# Mutating a nanobody against a Sphingobacteriaceae response regulator receiver domain

The target was a response regulator receiver domain-containing protein from Sphingobacteriaceae.

Target sequence: MEKIIYVVEDNIDISELIIIILKDAGFQVNAAATVDGFYKLLETRMPDLILLDIMLPDGNGVEVCNDLKQKKAFRNVPLILMSAHAKMSVIARECPANDFIAKPFDIFELTDKVNVQLAS

Starting nanobody, numbered sequentially along the chain: QVQLVESGGGLVQPGGSLRLSCAASGFLFKRWAMNWVRQPPGKGLEWVSDISADGGTTTYADSVEGRFTIIRDNDKKMVYLQMTSLKTEDTAVYYCARGTPGFPGGGNLDELEYEGQGTQVTVSS

All the structures and binding outcomes that follow were predicted by computation, and none was measured.

## 1. E113I

We begin with E113I, which put isoleucine in place of a glutamate near the end of the binder's CDR3 loop. It was predicted to destabilize the complex severely. Glu113 had rested against the target's Lys71 and hydrogen-bonded to the backbone of Lys72, whereas the mutant could not be placed reliably on the target. A hydrocarbon side chain cannot form that bond or complement a lysine's charge, which may explain the loss. The starting design remained the template, meaning the best design so far.

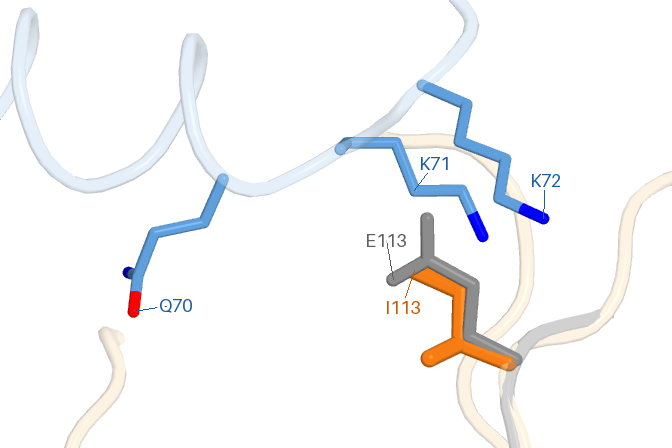
E113I is laid onto the earlier design's pose near target Gln70, Lys71 and Lys72, with the old side chain gray, the new one orange and target residues blue. Dashes in these pictures mark polar contacts in a single prediction; only those that persist from model to model count as bonds in the text.

## 2. E113D

The next mutation, E113D, shortened the same side chain by one carbon and gave a better predicted binder. Aspartate kept the glutamate's contacts, added a salt bridge to the target's Lys71 and also lay against Lys72. Nearby, the binder's Arg98 exchanged a backbone hydrogen bond with target Lys71 for a bond to the backbone of target Asp67. The shorter acid probably fitted this pair of lysines more closely, and the variant became the template.

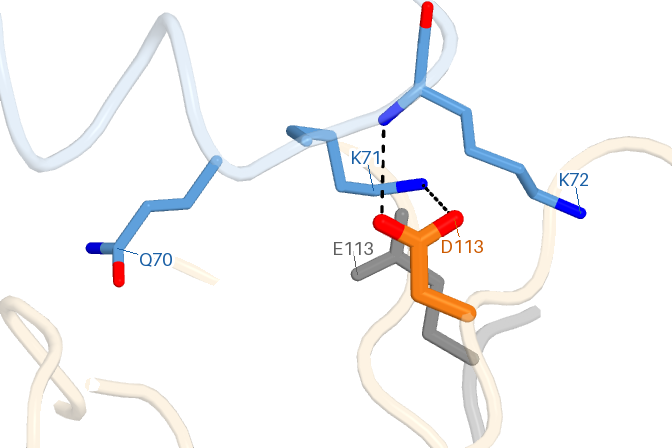
E113D is shown beside target Gln70, Lys71 and Lys72.

## 3. L28I

Turning to the binder's CDR1 loop, L28I was inferior by the score. Both isomers lay against Glu63 and Asp67 on a target helix, and both hydrogen-bonded to Asp67 through their backbone. The contacts therefore did not explain the difference. Leu28 stayed.

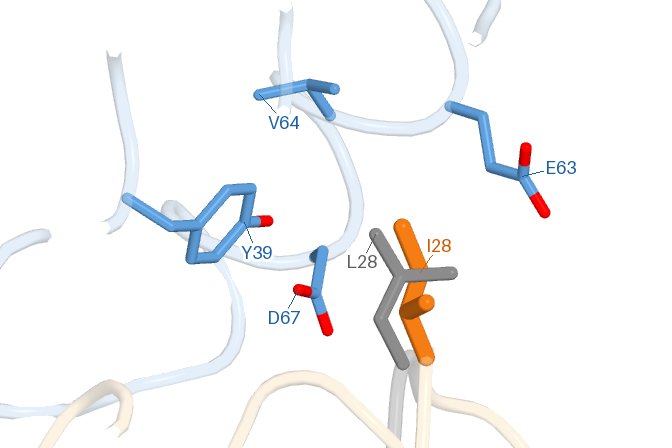
L28I appears with target Tyr39, Glu63, Val64 and Asp67.

## 4. G102L

G102L gave a CDR3 glycine a bulky side chain, and the result was a far poorer predicted binder. Glycine had only grazed the target's Glu43, while leucine reached Thr44, Arg45 and Met46. Meanwhile, the binder's Asp113 lost both its packing and its hydrogen bond with target Lys72. Making room for leucine may have shifted the loop at the expense of more useful contacts, and the mutation was dropped.

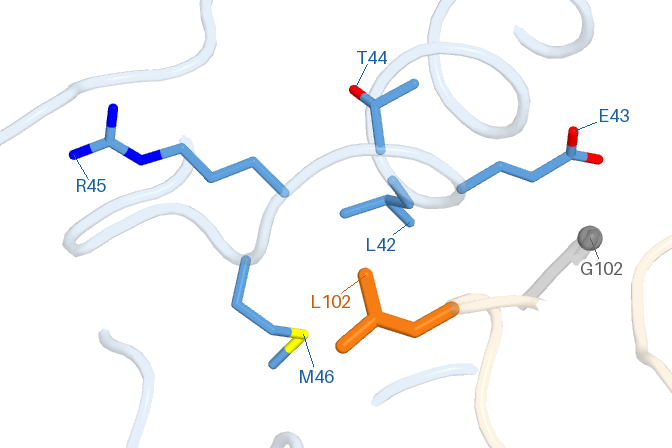
G102L is shown with the old binder laid onto the new pose, near target Leu42, Glu43, Thr44, Arg45 and Met46.

## 5. D113T

With D113T, a small neutral residue replaced the binder's aspartate, and the variant was far inferior by the score. Asp113 had engaged the target's Lys71 and Lys72, with a salt bridge to the first and a hydrogen bond to the backbone of the second. With threonine, no dependable binding arrangement emerged. The missing carboxylate was a likely cause, and the template kept Asp113.

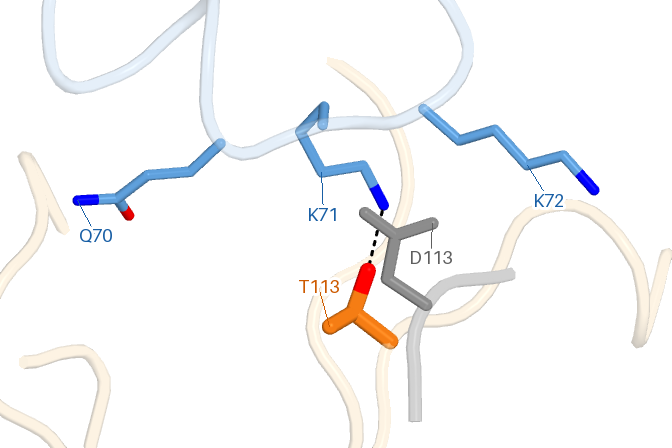
D113T is drawn alongside target Gln70, Lys71 and Lys72.

## 6. F103L

F103L exchanged an aromatic side chain in CDR3 for a smaller aliphatic one and was predicted to stabilize the complex. Phenylalanine had scarcely met the target's Glu43, but leucine settled against this helix residue. Glutamate has nonpolar carbons beneath its charged tip, and leucine may have fitted them more easily than a rigid ring did. The template now carried E113D and F103L.

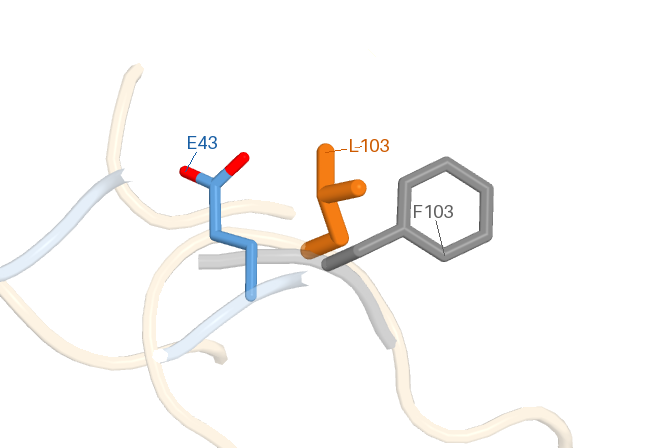
F103L is shown next to target Glu43.

## 7. R31S

Back in CDR1, R31S produced a much poorer predicted binder. The binder's Arg31 had lain across the target's Asp36 and Tyr39 and formed a salt bridge with Asp36. The serine variant had no trustworthy placement on the target. Serine was presumably too short to cover these two residues, about one helical turn apart, and the mutation was set aside.

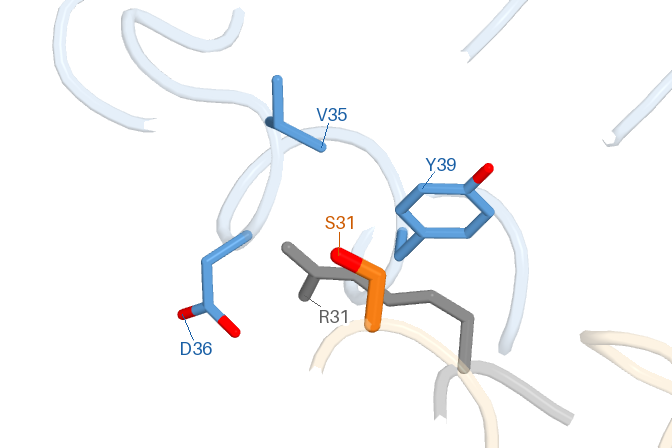
R31S appears with target Val35, Asp36 and Tyr39.

## 8. R98A

R98A trimmed the arginine at the base of CDR3 to alanine and was predicted to destabilize the complex greatly. Arg98 had held the target's Asp67 by a salt bridge and a hydrogen bond to its backbone, while leaning on Lys71. Alanine hardly reached that lysine.

The binder's Phe27 gained contact with target Lys71, but its Glu111 and Asp113 lost, respectively, a backbone hydrogen bond and a salt bridge there. Binder Arg31 also stopped packing against target Asp36. Arg98 thus seemed to organize contacts beyond its own, and it was retained.

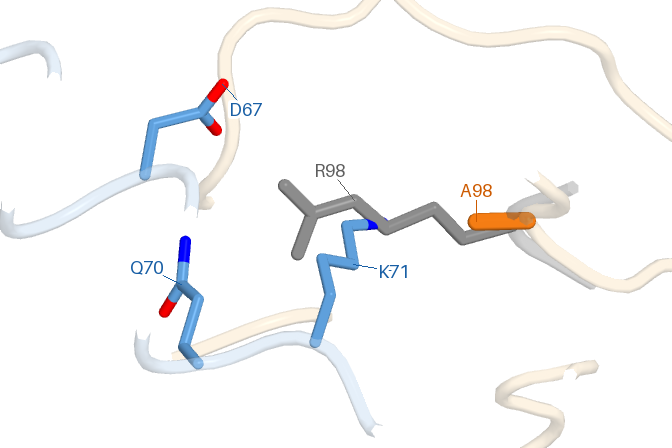
R98A is shown among target Asp67, Gln70 and Lys71.

## 9. L112E

L112E added another acid to the end of CDR3, and by the score it was far inferior. Leu112 had used its backbone to hydrogen-bond to the target's Lys72, whereas glutamate formed a salt bridge with Lys71. The binder's Arg31 shifted from packing against target Asp36 toward Val35 and Asp58, and its Arg98 gained a backbone bond to target Lys71. However, binder Glu111 lost its own bond to that lysine, and binder Leu103 left target Glu43. The new salt bridge apparently did not pay for this rearrangement, and Leu112 stayed.

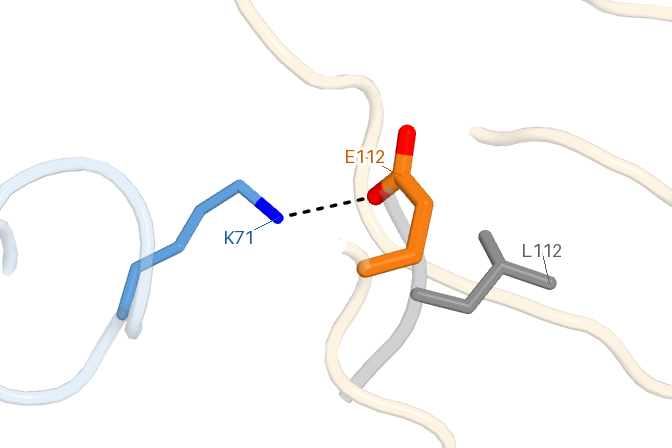
L112E is drawn with target Lys71.

## 10. G102S

G102S placed a small polar side chain in CDR3 and yielded a poorer predicted binder. Where glycine had barely brushed the target's Glu43, serine packed against it and formed a hydrogen bond. Those added contacts did not account for the decline. One possibility was that the loop needed a backbone shape that glycine adopts more easily than other residues. The template was unchanged.

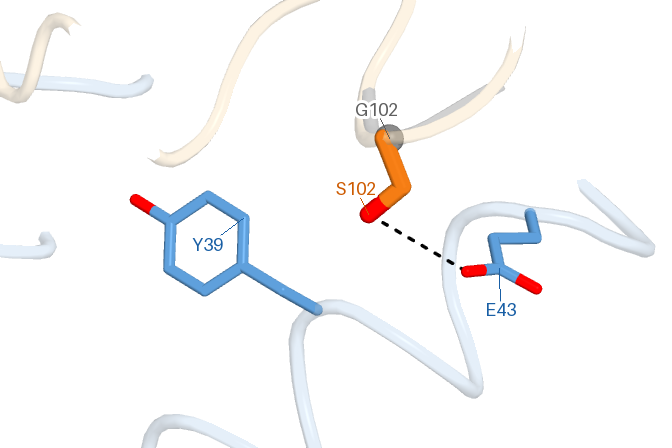
G102S appears beside target Tyr39 and Glu43.

## 11. D113T

This step applied D113T to the template that now contained Leu103, and it was predicted to destabilize the complex substantially. This time there was a structure to interpret. Threonine hydrogen-bonded to the target's Lys71 but lacked aspartate's salt bridge and its contacts with Lys72. The binder's Arg98 gained hydrogen bonds to target Gln70 and Lys71, and its Gly99 gained one to that lysine, while binder Leu28 slipped off target Glu63. Extra neutral bonds seemed to be no substitute for a well-placed charge, and Asp113 was kept.

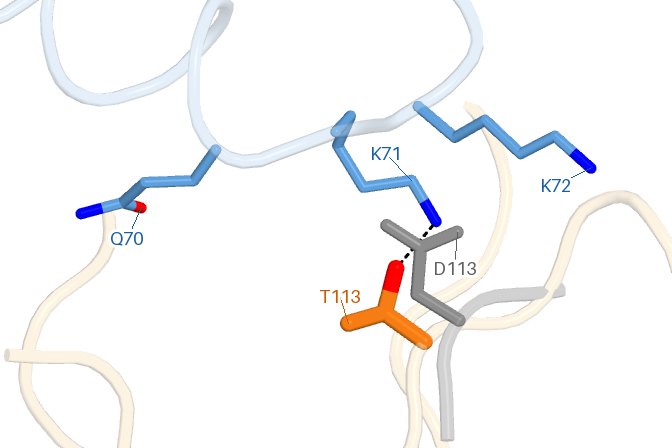
D113T is shown with target Gln70, Lys71 and Lys72.

## 12. F27R

A far poorer predicted binder came from F27R, which introduced a positive charge into CDR1. Phe27 had only skimmed the target's Asp67, and arginine formed a salt bridge with Glu63. The binder's Arg98 and Gly99 also gained backbone bonds to target Lys71.

The neighbors, however, let go. Binder Val2 and Gly26 lost their hold on target Gln70, and binder Leu28 lost its backbone bond to target Asp67. Phenylalanine may have supported the shape of CDR1 despite making little contact itself, and it remained in the template.

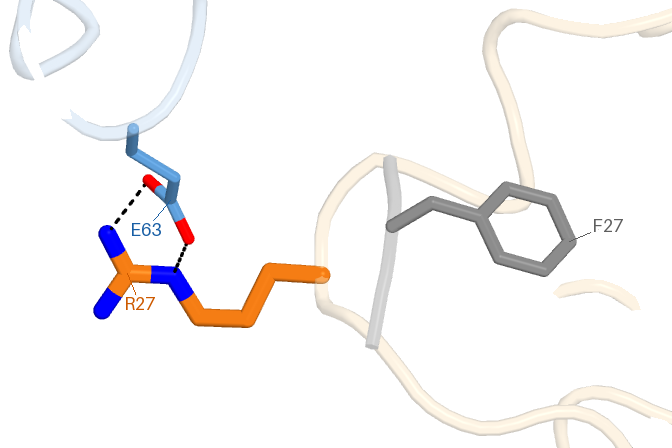
F27R is shown near target Glu63, with the old binder laid onto the new pose.

## 13. D113A

D113A removed the carboxylate from the binder's aspartate and proved greatly inferior by the score. Alanine made only glancing contact with the target's Lys71, giving up the salt bridge there and the interactions with Lys72. The binder's Gly99 picked up a backbone bond to target Lys71, but its Arg98 lost the bond to the backbone of target Asp67. A short side chain without the charge was apparently not enough, and the mutation was discarded.

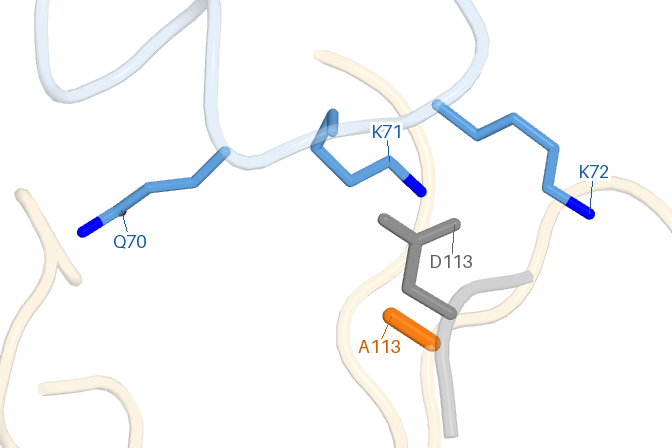
D113A is drawn next to target Gln70, Lys71 and Lys72.

## 14. D113E

D113E restored the starting glutamate and was predicted to destabilize the complex markedly. Here glutamate kept both the salt bridge to the target's Lys71 and the hydrogen bond to the backbone of Lys72. Only the packing against Lys72 disappeared, a small difference that did not fully explain so large an effect. Since the two acids carry the same charge, the comparison suggested that length mattered as well. The template held on to aspartate.

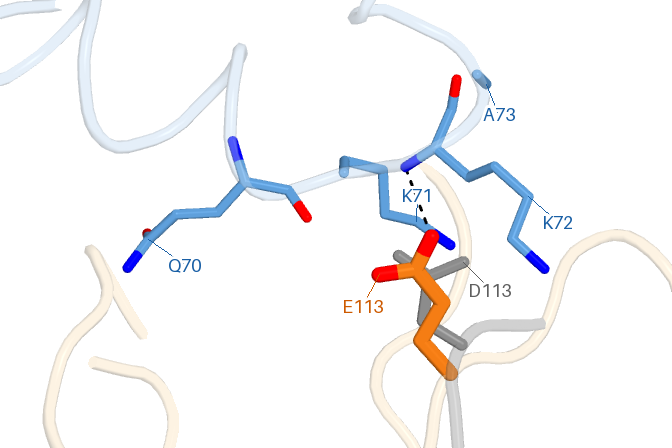
D113E appears with target Gln70, Lys71, Lys72 and Ala73.

## 15. L112D

L112D put the shorter acid at the neighboring binder position and made a much poorer predicted binder. Aspartate rested against the target's Lys72 but lacked leucine's backbone hydrogen bond to it. Elsewhere in the loop, binder Pro101 reached target Met46, and binder Gly102 formed backbone-to-backbone bonds with target Leu42 and Glu43.

In exchange, the binder lost packing from Leu103 to target Glu43 and from Asp113 to target Lys72, along with the bond from Glu111 to target Lys71. Both acids at position 112 thus appeared to reseat CDR3 unfavorably, and leucine was kept.

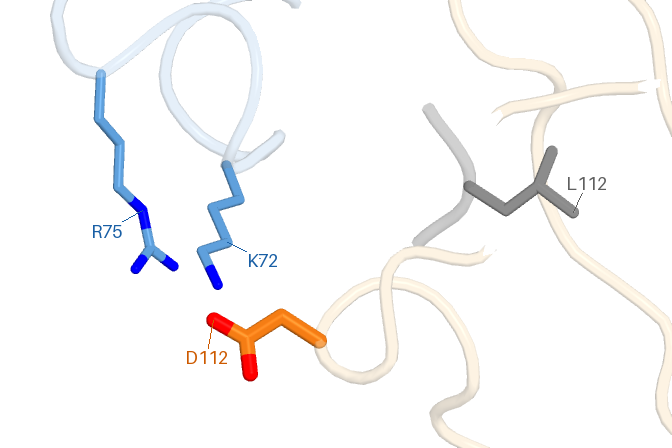
L112D is shown near target Lys72 and Arg75, with the old binder laid onto the new pose.

## 16. R31Y

R31Y replaced the CDR1 arginine with tyrosine and was superior by the score. Tyrosine still covered the target's Asp36 and Tyr39, extended to Val35, and formed a hydrogen bond to Asp36 in place of the salt bridge. The binder's Leu28 moved from target Glu63 to Tyr39, and its Arg98 gained a backbone bond to target Lys71. Taken with the serine result, this suggested that the site rewarded broad packing and a hydrogen bond donor more than charge itself. R31Y joined the template.

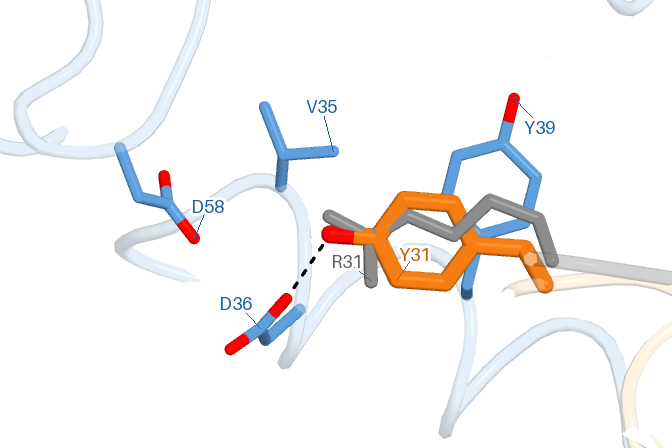
R31Y is drawn among target Val35, Asp36, Tyr39 and Asp58.

## 17. G102Y

G102Y brought an aromatic ring into CDR3 and was predicted to destabilize the complex sharply. Unlike glycine, which had hardly touched the target's Glu43, tyrosine lay against Tyr39, Lys40 and Glu43 and hydrogen-bonded to Asp36. The binder's Tyr31 lost its own bond to that aspartate, so the two tyrosines may have competed. Because leucine and serine had also fared worse, a need for glycine in this loop was the more general inference. Gly102 stayed.

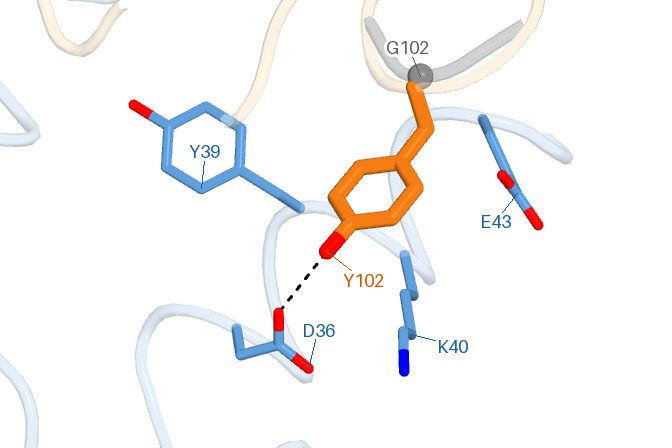
G102Y is shown with target Asp36, Tyr39, Lys40 and Glu43.

## The resulting design and the target's preferences

The best design combined E113D, F103L and R31Y. It was a far better predicted binder than the start, and its interface was modelled with confidence.

Final sequence: QVQLVESGGGLVQPGGSLRLSCAASGFLFKYWAMNWVRQPPGKGLEWVSDISADGGTTTYADSVEGRFTIIRDNDKKMVYLQMTSLKTEDTAVYYCARGTPGLPGGGNLDELDYEGQGTQVTVSS

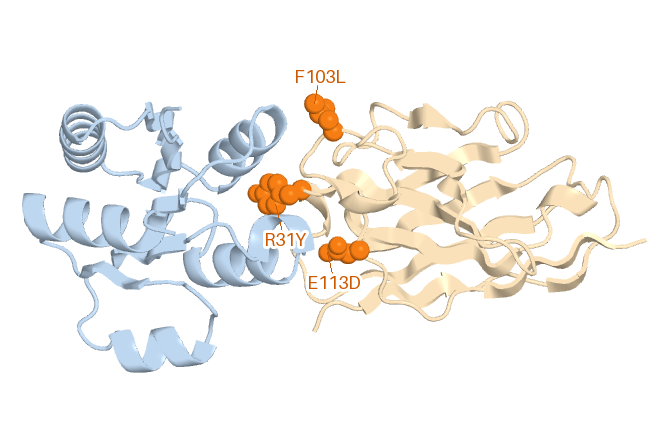
The whole final complex is shown with the target pale blue, the binder pale orange and the side chains that differ from the start as orange spheres.

So what did this target want from a binder? At its Lys71 and Lys72, the predictions favored a short acid at binder position 113, where aspartate formed salt bridges to both lysines in the final model. Neutral residues and the longer glutamate did worse. Beside it, the binder's Glu111 and Leu112 bonded to those lysines through their backbones, and leucine was preferred to either acid at 112.

At the target's Asp67, the predictions favored keeping the long, positive Arg98 of the binder, with leucine over isoleucine at position 28. The binder's Trp32 also hydrogen-bonded to that aspartate and lay among target Tyr39, Leu68, Lys71 and Phe74. Binder Pro101 met target Leu42 and Phe74, and binder Val2 and Gly26 met target Gln70, although none of these four binder residues was varied.

Along the target helix from Val35 to Glu43, the favored binder residues were a large aromatic hydrogen bond donor at 31 and a leucine at 103. The predictions argued against shrinking 31 or 98, replacing Phe27 with arginine, or adding a side chain at 102. Several disfavored mutations made new contacts while disturbing existing ones, so the predictions favored closer fits that left the rest of the interface largely in place.